# Antibody Fv substitutions against an oxoglutarate dehydrogenase inhibitor

The target was the oxoglutarate dehydrogenase inhibitor from *Tetrasphaera australiensis*.

Target sequence: MAPADRPWLEIDGDRYPLIGPTTVLGRDTGASIILDDANISRRHCEIRVTADGPHLVARIKDLGSTNGTWVNGGRADSLLLKTGDRITIGQTALIFHAGRR

Starting Fv, numbered sequentially along each chain: VH: DVQLQESGPSLVKPSQTLSLTCSVTGDSITSGRLSWIRKFPGNRLEYMGYVLKSGVLMYNPSLKSRISITRDTSKNQYYLDLNSVTTEDTATYYCANRKDAYWGQGTLVTVSA VL: DIVLTQSPATLSVTPGNSVSLSCRASQSVLKYLHWYQQKSHESPRLLIKYASQSISGIPSRFSGSGSGTDFTLSINSVETEDFGMYFCQQSFVFPFTFGGGTKLEIK

Computed backbone of the complex, before any changes:
């Protein structure tokens, strides 16, 4: 799958494509997206991208975070993401965009 | 007028930590992306990493275990630490802001025994 | 990592003539391609962002075109102040990468 077709996160107006099958968000330097925010756990949440027929779908899963993973203002343990979903962890907000296909 | 200025040592010994400061005037460091980029002898540019307004950090995988980018908003400064340097880290180091629209003058750092 | 290949490596031009500089990406970067000028002993100067968007304060003789993998920086009626290095940079997939540069020199 070309990077142009994959789901991506909007972070402060910048584009972060979800290239691997799993993207970990957290404060730990081993995370895929590292966040300098004391209110974020070392491994806070992950986004898994899988195929569903001709489409890619993304599921966010909280990894036992202290302060929770929030989607559109609601606490999420595991949730299928849709374009425009606003993800909040700690003080950081991200917007999910589904790819083409 | 936005101005960025790199400061720090011009000579660092192998195995030490390279520490640089970017001082920003005419703009707030909280207004956008803050980057470190270096230019090796021979005109090869390497994007080292950045920090977003939100605090999201992106480090070049080639440097991930050695690089740290931090900020001090009260001083309107941000910093580069590069651990365990070798002579291959000899380069001119630039800081940049506003998605790399404005760059500092650059500071040459030589790593040698 | 996305490789950007710039050609030619060196371009000699008589002032007043027009030139085109090429940047080719190893995979599509859509329009996330930017052009910089760097003269001796100076920092890089952003000329064009997102393939073709102009930058305030940059002379209108500089223009950019392309999308996907093939990009061009055009300089209409080159002036003596234009000599130096030109780099393309992609911001589509991190780590962001730069081309190897084209040296523009006066013939």
């Amino acid at each position: 799958m070309a990077p142009a077709d994959r789901p991506w996160l909007e972070i402060d107006g910048d584009r972060y494509p979800l290239i691997g099958p799993t993207t970990v968000l957290g404060r730990d330097t081993g995370a895929s997206i590292i966040l300098d925010d004391a209110n974020i756990s070392r491994r806070h949440c992950e986004i898994r991208v899988t195929a569903d027929g001709p489409h890619l779908v993304a599921r966010i899963k909280d990894l036992g975070s202290t302060n929770g993973t929030w989607v559109n203002g609601g606490r999420a343990d595991s949730l299928l993401l849709k374009t425009g979903d606003r993800i909040t962890i700690g003080q950081t907000a991200l917007i999910f965009h589904a790819g083409r296909r | 007028d936005v101005q960025l200025q790199e400061s720090g040592p011009s000579l660092v010994k192998p195995s030490q930590t390279l520490s640089l400061t970017c001082s920003v005037t005419g703009d707030s460091i909280t207004s956008g992306r803050l980057s470190w980029i270096r230019k090796f002898p021979g005109n090869r540019l390497e994007y080292m990493g950045y920090v977003l307004k939100s605090g999201v950090l992106m480090y070049n995988p080639s440097l991930k275990s050695r690089i740290s980018i931090t900020r001090d908003t009260s001083k309107n400064q941000y910093y580069l630490d590069l651990n365990s340097v070798t002579t291959e880290d000899t380069a001119t180091y630039y800081c940049a802001n506003r998605k790399d629209a404005y760059w500092g003058q650059g500071t040459l750092v030589t790593v040698s025994a | 990592d996305i490789v950007l290949t710039q050609s030619p490596a060196t371009l000699s031009v008589t002032p007043g003539n027009s030139v085109s500089l090429s940047c080719r990406a190893s995979q599509s970067v859509l329009k996330y391609l930017h052009w910089y000028q760097q003269k001796s002993h100076e920092s890089p100067r952003l000329l064009i962002k997102y393939a073709s968007q102009s930058i305030s304060g940059i002379p209108s003789r500089f223009s950019g075109s392309g999308s996907g993998t093939d990009f061009t920086l055009s300089i209409n009626s080159v002036e003596t102040e234009d000599f130096g290095m030109y780099f393309c940079q992609q911001s589509f997939v991190f780590p962001f990468t730069f081309g190897g540069g084209t040296k523009l020199e006066i013939k």

All structures and binding outcomes here were computed, not measured.

## Trial 1: heavy-chain L52→K and Y59→W

In CDR-H2, heavy-chain L52 lay against target I11 and D12, and Y59 against target I34. With L52→K and Y59→W, predicted affinity decreased. No reliable complex emerged, so the added charge and the larger ring could not be judged separately.

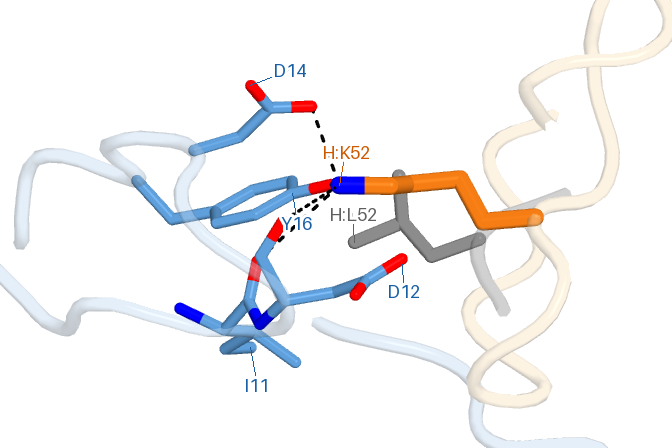
Heavy-chain L52→K near target I11, D12, D14 and Y16, with the old side chain gray, the new one orange and target residues blue. The close-ups each come from a single predicted structure, whose polar contacts are dashed; the description keeps to bonds found in a majority of the models.

## Trial 2: light-chain Y32→R

The substitution Y32→R replaced a CDR-L1 ring that rested on target R15. Predicted affinity decreased, and the binding geometry became uncertain. Arginine may have been repelled by the like charge of R15.

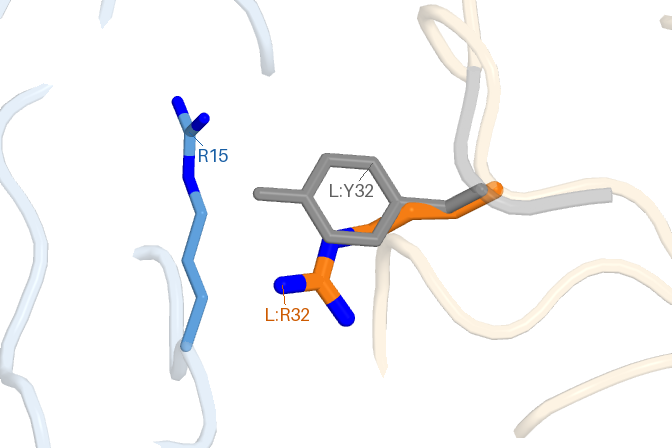
Light-chain Y32→R beside target R15.

## Trial 3: heavy-chain G55→Y and light-chain V93→W

Heavy-chain G55 formed a backbone-to-backbone hydrogen bond with target D36, while light-chain V93, in CDR-L3, grazed target P3 and P17. Introducing G55→Y and V93→W decreased predicted affinity. Either large ring might have crowded the interface, but no dependable model was available to show this.

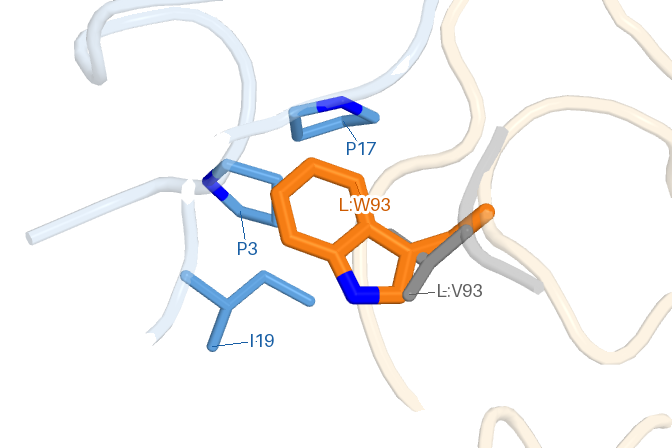
Light-chain V93→W near target P3, P17 and I19.

## Trial 4: heavy-chain L52→I and S54→T

L52→I and S54→T put β-branched residues into CDR-H2, where leucine touched target I11 and D12 and serine hydrogen-bonded to D12. Although both substitutions were conservative, predicted affinity decreased. The Fv could not be placed reliably; branching near the backbone may have disturbed the loop.

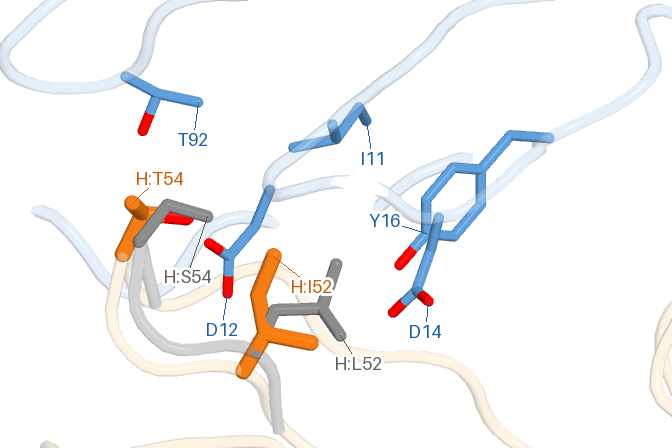
Heavy-chain L52→I and S54→T near target I11, D12, D14 and Y16.

## Trial 5: heavy-chain S54→F and light-chain Y32→V

S54→F removed the hydroxyl bonded to target D12, and Y32→V removed the ring lying on target R15. Predicted affinity was essentially unchanged, and the starting Fv remained the working design.

Light-chain V32 made no lasting contact, and heavy-chain L52 and V56 lost touch with target D12 and I11, respectively. However, heavy-chain F54 reached target Q91, and heavy-chain K99 hydrogen-bonded to the D12 backbone, perhaps offsetting the losses.

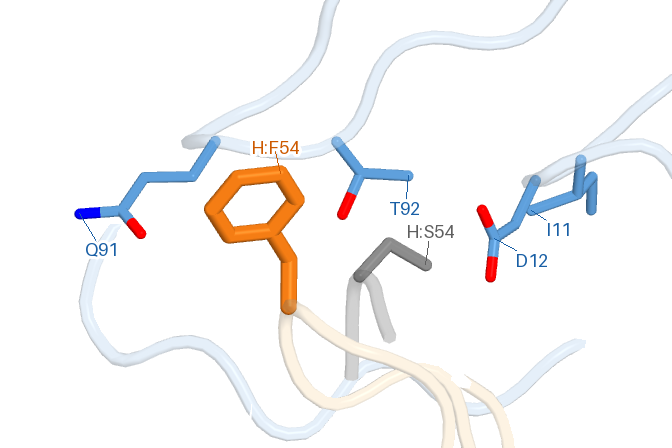
Heavy-chain S54→F near target I11, D12, Q91 and T92.

## Trial 6: heavy-chain Y59→H

Y59→H altered the CDR-H2 ring that covered I34 on a target strand. A decrease in predicted affinity followed, with no well-defined complex. The smaller, more polar histidine was probably a poorer partner for isoleucine.

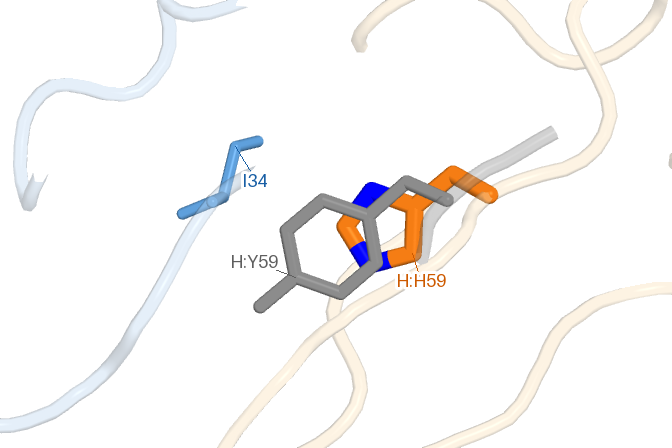
Heavy-chain Y59→H beside target I34.

## Trial 7: light-chain F92→A

In CDR-L3, F92→A removed a ring that contacted target R15 and the helical residues P3 and A4. Predicted affinity increased, and this variant became the working design.

Alanine only brushed target P17, but light-chain V93 now met target I19 and heavy-chain L52 met target D14. The rigid ring may have prevented the rest of the Fv from settling against the target.

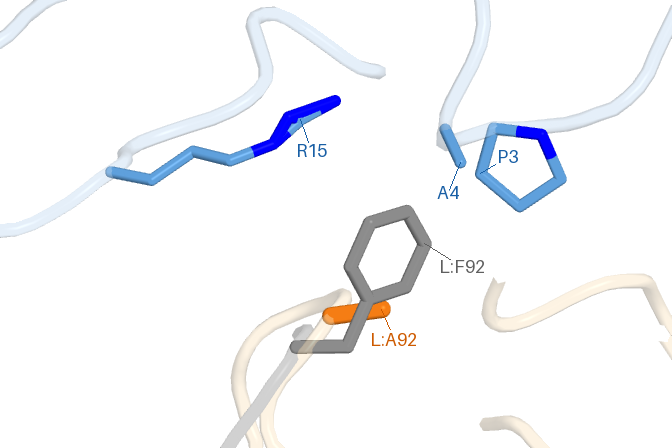
Light-chain F92→A near target P3, A4 and R15.

## Trial 8: heavy-chain L52→A and G55→L

L52→A shortened a side chain touching target I11, D12 and D14, while G55→L enlarged the residue whose backbone bonded to target D36. Together they increased predicted affinity and were carried forward.

Heavy-chain A52 merely skimmed target D14 and Y16, L55 kept the backbone bond, and S54 lost its hydrogen bonds to D12. Heavy-chain V56 gained target Y16 and I33, and light-chain A92 formed a backbone hydrogen bond with target R15. The interface appeared to have resettled, although neither substitution could be credited alone.

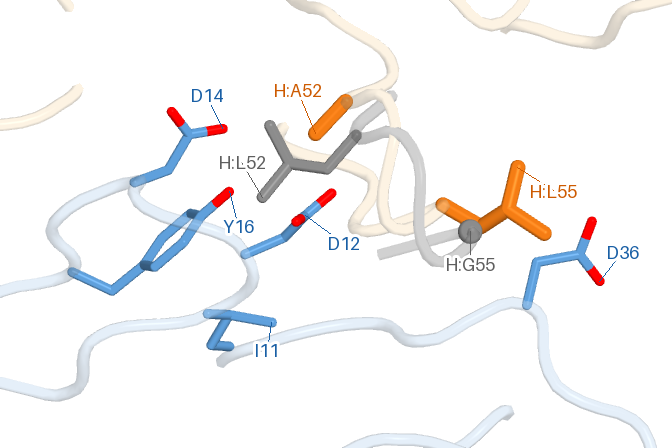
Heavy-chain L52→A and G55→L near target I11, D12, D14, Y16 and D36.

## Trial 9: heavy-chain A52→R and L55→R

A52→R and L55→R placed positive charges near target aspartates, where alanine had skimmed D14 and Y16 and leucine had bonded to the D36 backbone. Predicted affinity decreased sharply.

Heavy-chain R52 formed a salt bridge with D14 and a hydrogen bond to the D12 backbone, and R55 lay against D36 with its backbone bond intact. Heavy-chain Y50 and S54 also gained hydrogen bonds, while V56 lost target I33. These largely favorable contacts did not explain the result, though burying charged groups can be costly.

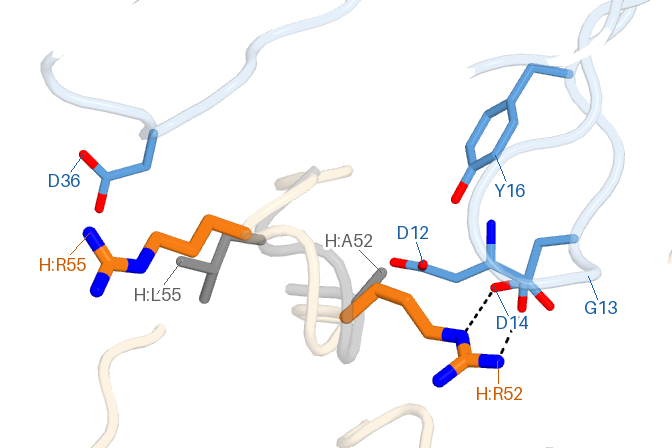
Heavy-chain A52→R and L55→R near target D12, D14, Y16 and D36.

## Trial 10: heavy-chain V56→I and light-chain S28→A

Heavy-chain V56 sat among target I11, Y16, I33 and L35, whereas light-chain S28, in CDR-L1, grazed target A4. With V56→I and S28→A, predicted affinity decreased.

Isoleucine kept the same partners, alanine lightly touched target A2 and A4, and heavy-chain Y59 lost target I34. The larger residue at 56 may have displaced the neighboring strand.

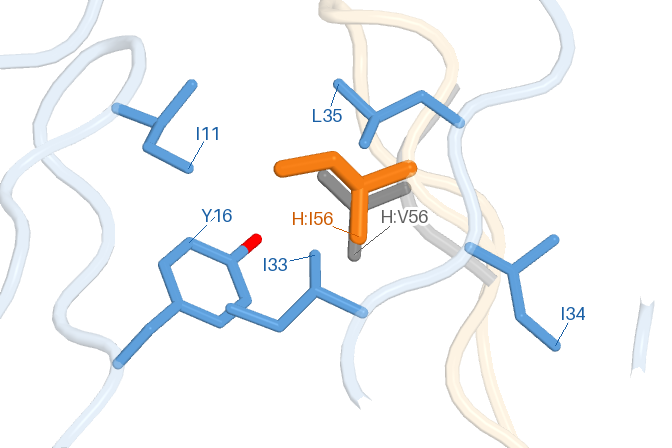
Heavy-chain V56→I among target I11, Y16, I33, I34 and L35.

## Trial 11: heavy-chain L57→Y and Y59→F

L57→Y and Y59→F changed CDR-H2 residues that both rested on target I34, with L57 also bonded to it backbone to backbone. The pair increased predicted affinity and entered the working design.

Heavy-chain Y57 preserved those interactions and extended to target D36, and F59 stayed on I34, although V56 lost target I33. Broader coverage at 57, a less polar ring at 59, or both may have helped.

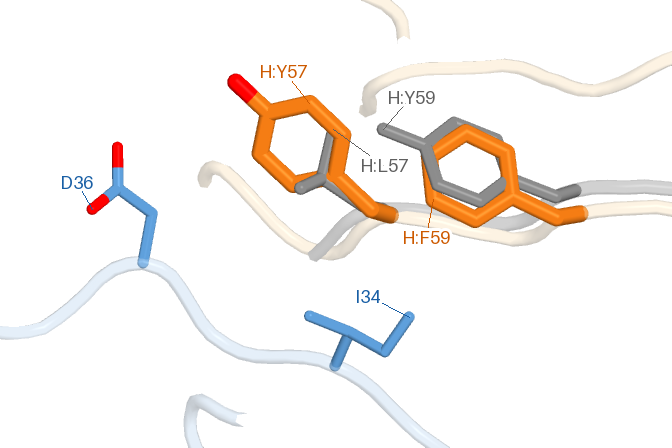
Heavy-chain L57→Y and Y59→F beside target I34 and D36.

## Trial 12: heavy-chain V56→I

V56→I was now made alone, at a valine touching target I11, Y16 and L35. The decrease in predicted affinity was large. Isoleucine kept these partners and added target I33, so lost contacts were not the explanation. Consistent with trial 10, this hydrophobic site may have lacked room for an extra methylene.

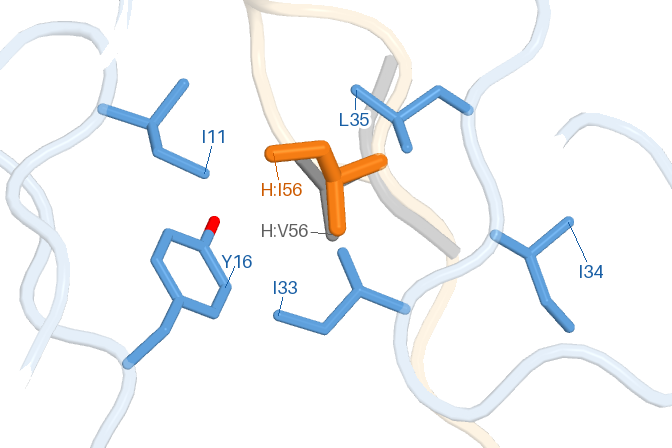
Heavy-chain V56→I among target I11, Y16, I33, I34 and L35.

## Trial 13: heavy-chain K53→R and light-chain A92→L

Heavy-chain K53, in CDR-H2, by now only grazed target D12, while light-chain A92 touched target P3 and made a backbone hydrogen bond to R15. K53→R and A92→L increased predicted affinity, and both were retained.

Heavy-chain R53 formed a salt bridge with D12, and V56 regained target I33. Light-chain L92 lacked the hydrogen bond but contacted target P3, A4, R15 and P17. Flexible leucine may have fitted better than the original phenylalanine, but its contribution was not separated from that of the salt bridge.

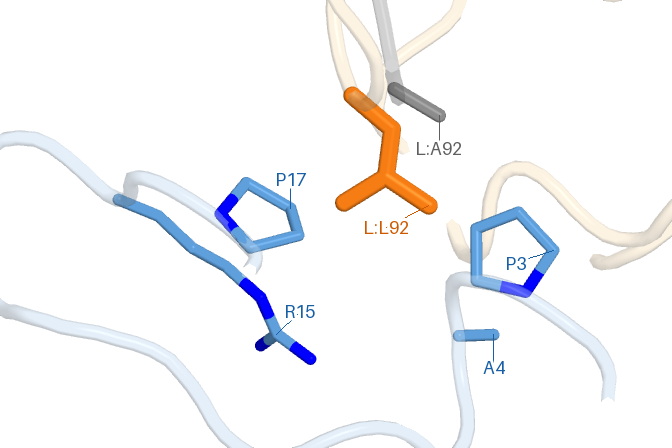
Light-chain A92→L near target P3, A4, R15 and P17.

## Trial 14: heavy-chain Y50→W and M58→L

In CDR-H2, heavy-chain Y50 and M58 had only marginal contact with target Y16 and S32, respectively. After Y50→W and M58→L, predicted affinity decreased markedly.

Both new residues pressed on Y16, and L58 also reached target I33. Heavy-chain V56 lost those same partners, suggesting that it had been crowded out. Heavy-chain S54 exchanged its packing against target D12 for a backbone hydrogen bond.

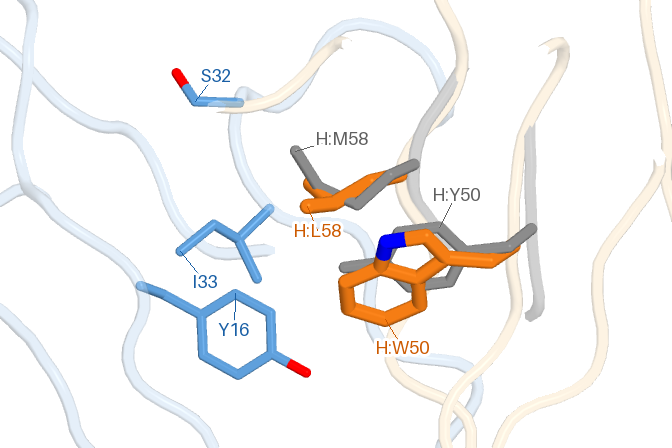
Heavy-chain Y50→W and M58→L near target Y16, S32 and I33.

## Trial 15: heavy-chain Y50→I and light-chain Y32→T

Y50→I and Y32→T replaced tyrosines that brushed target Y16 and lay on target R15, respectively. Predicted affinity decreased steeply. No trustworthy complex was obtained, leaving it unclear which ring had mattered more.

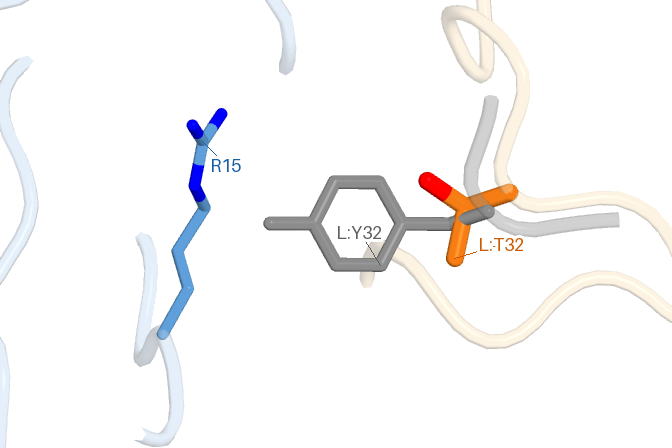
Light-chain Y32→T beside target R15.

## Trial 16: light-chain V93→P

V93→P altered a CDR-L3 residue in contact with target P3 and I19. Predicted affinity stayed about level, and the working design kept valine. Proline touched the same residues, probably because it offered a similarly compact nonpolar surface.

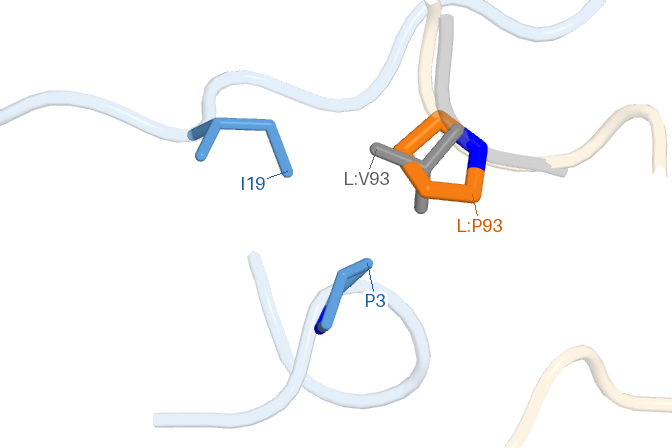
Light-chain V93→P near target P3 and I19.

## Trial 17: heavy-chain A52→H and K99→S

Heavy-chain A52 skimmed target D14 and Y16, and K99, in CDR-H3, formed a salt bridge with D14. A52→H with K99→S caused a large decrease in predicted affinity. The binding mode was unresolved, but serine could not supply the charge pairing, and histidine may have been too bulky.

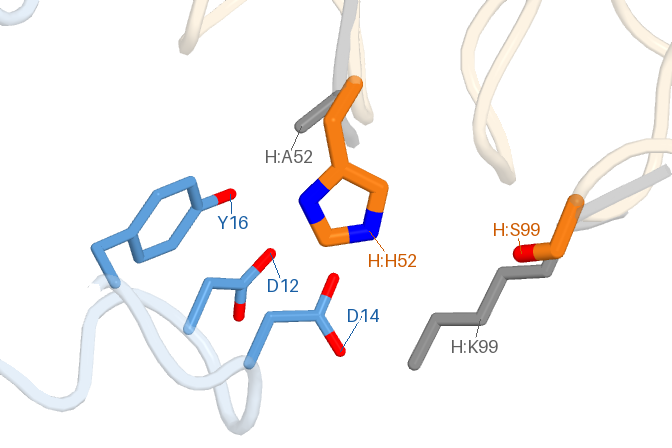
Heavy-chain A52→H and K99→S near target D12, D14 and Y16.

## Trial 18: heavy-chain S54→K and light-chain Y32→M

S54→K and Y32→M replaced residues resting on target D12 and R15, respectively. Predicted affinity decreased substantially.

Heavy-chain K54 touched D12 without forming a salt bridge, light-chain M32 scarcely reached R15, and heavy-chain V56 lost target I33. Weaker coverage of R15 may have contributed, although trial 5 had removed the same ring without a net penalty.

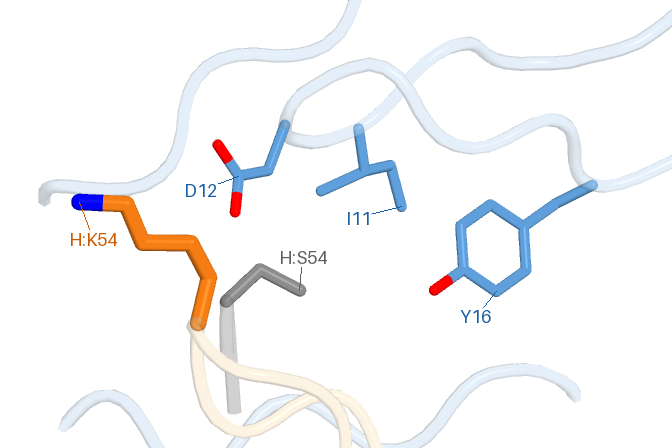
Heavy-chain S54→K near target I11, D12 and Y16.

## Final design

The best design came from trial 13. It carried heavy-chain L52→A, K53→R, G55→L, L57→Y and Y59→F, together with light-chain F92→L. Its interface was modelled with confidence, and its predicted affinity was far above that of the starting Fv.

Final sequence: VH: DVQLQESGPSLVKPSQTLSLTCSVTGDSITSGRLSWIRKFPGNRLEYMGYVARSLVYMFNPSLKSRISITRDTSKNQYYLDLNSVTTEDTATYYCANRKDAYWGQGTLVTVSA VL: DIVLTQSPATLSVTPGNSVSLSCRASQSVLKYLHWYQQKSHESPRLLIKYASQSISGIPSRFSGSGSGTDFTLSINSVETEDFGMYFCQQSLVFPFTFGGGTKLEIK

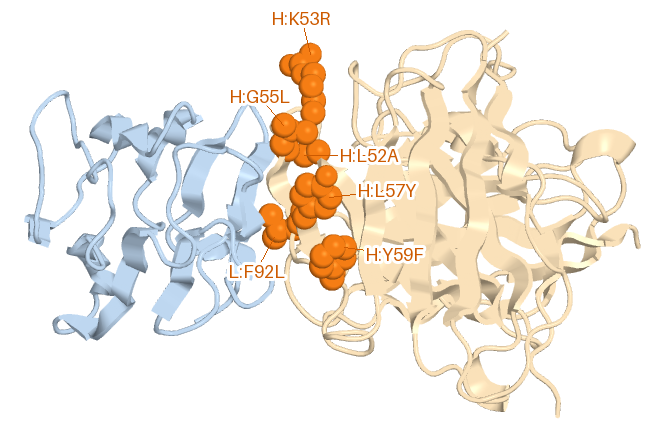
The whole final complex, with the target pale blue, the Fv pale orange and side chains differing from the start as orange spheres.

## What the predictions favored

The predictions favored a CDR-H2 running alongside target I34 to D36, with backbone hydrogen bonds from heavy-chain 55 and 57. Leucine served at 55, and aromatic residues at 57 and 59 covered I34. Heavy-chain 56 preferred valine to isoleucine among target I11, Y16, I33 and L35. Heavy-chain R53 and K99 supplied positive charges for target D12 and D14, with alanine at 52 and serine at 54 nearby.

On the light chain, the favored arrangement had Y32 on target R15, leucine at 92 spanning P3, A4, R15 and P17, and valine or proline at 93 against P3 and I19.

The clearest substitutions to avoid were isoleucine at heavy-chain 56, histidine at heavy-chain 59 and arginine at light-chain 32. Paired substitutions also argued, less directly, against large residues at heavy-chain 52, crowding around target Y16 and removing heavy-chain K99. Additional contacts, even salt bridges, did not by themselves ensure higher predicted affinity.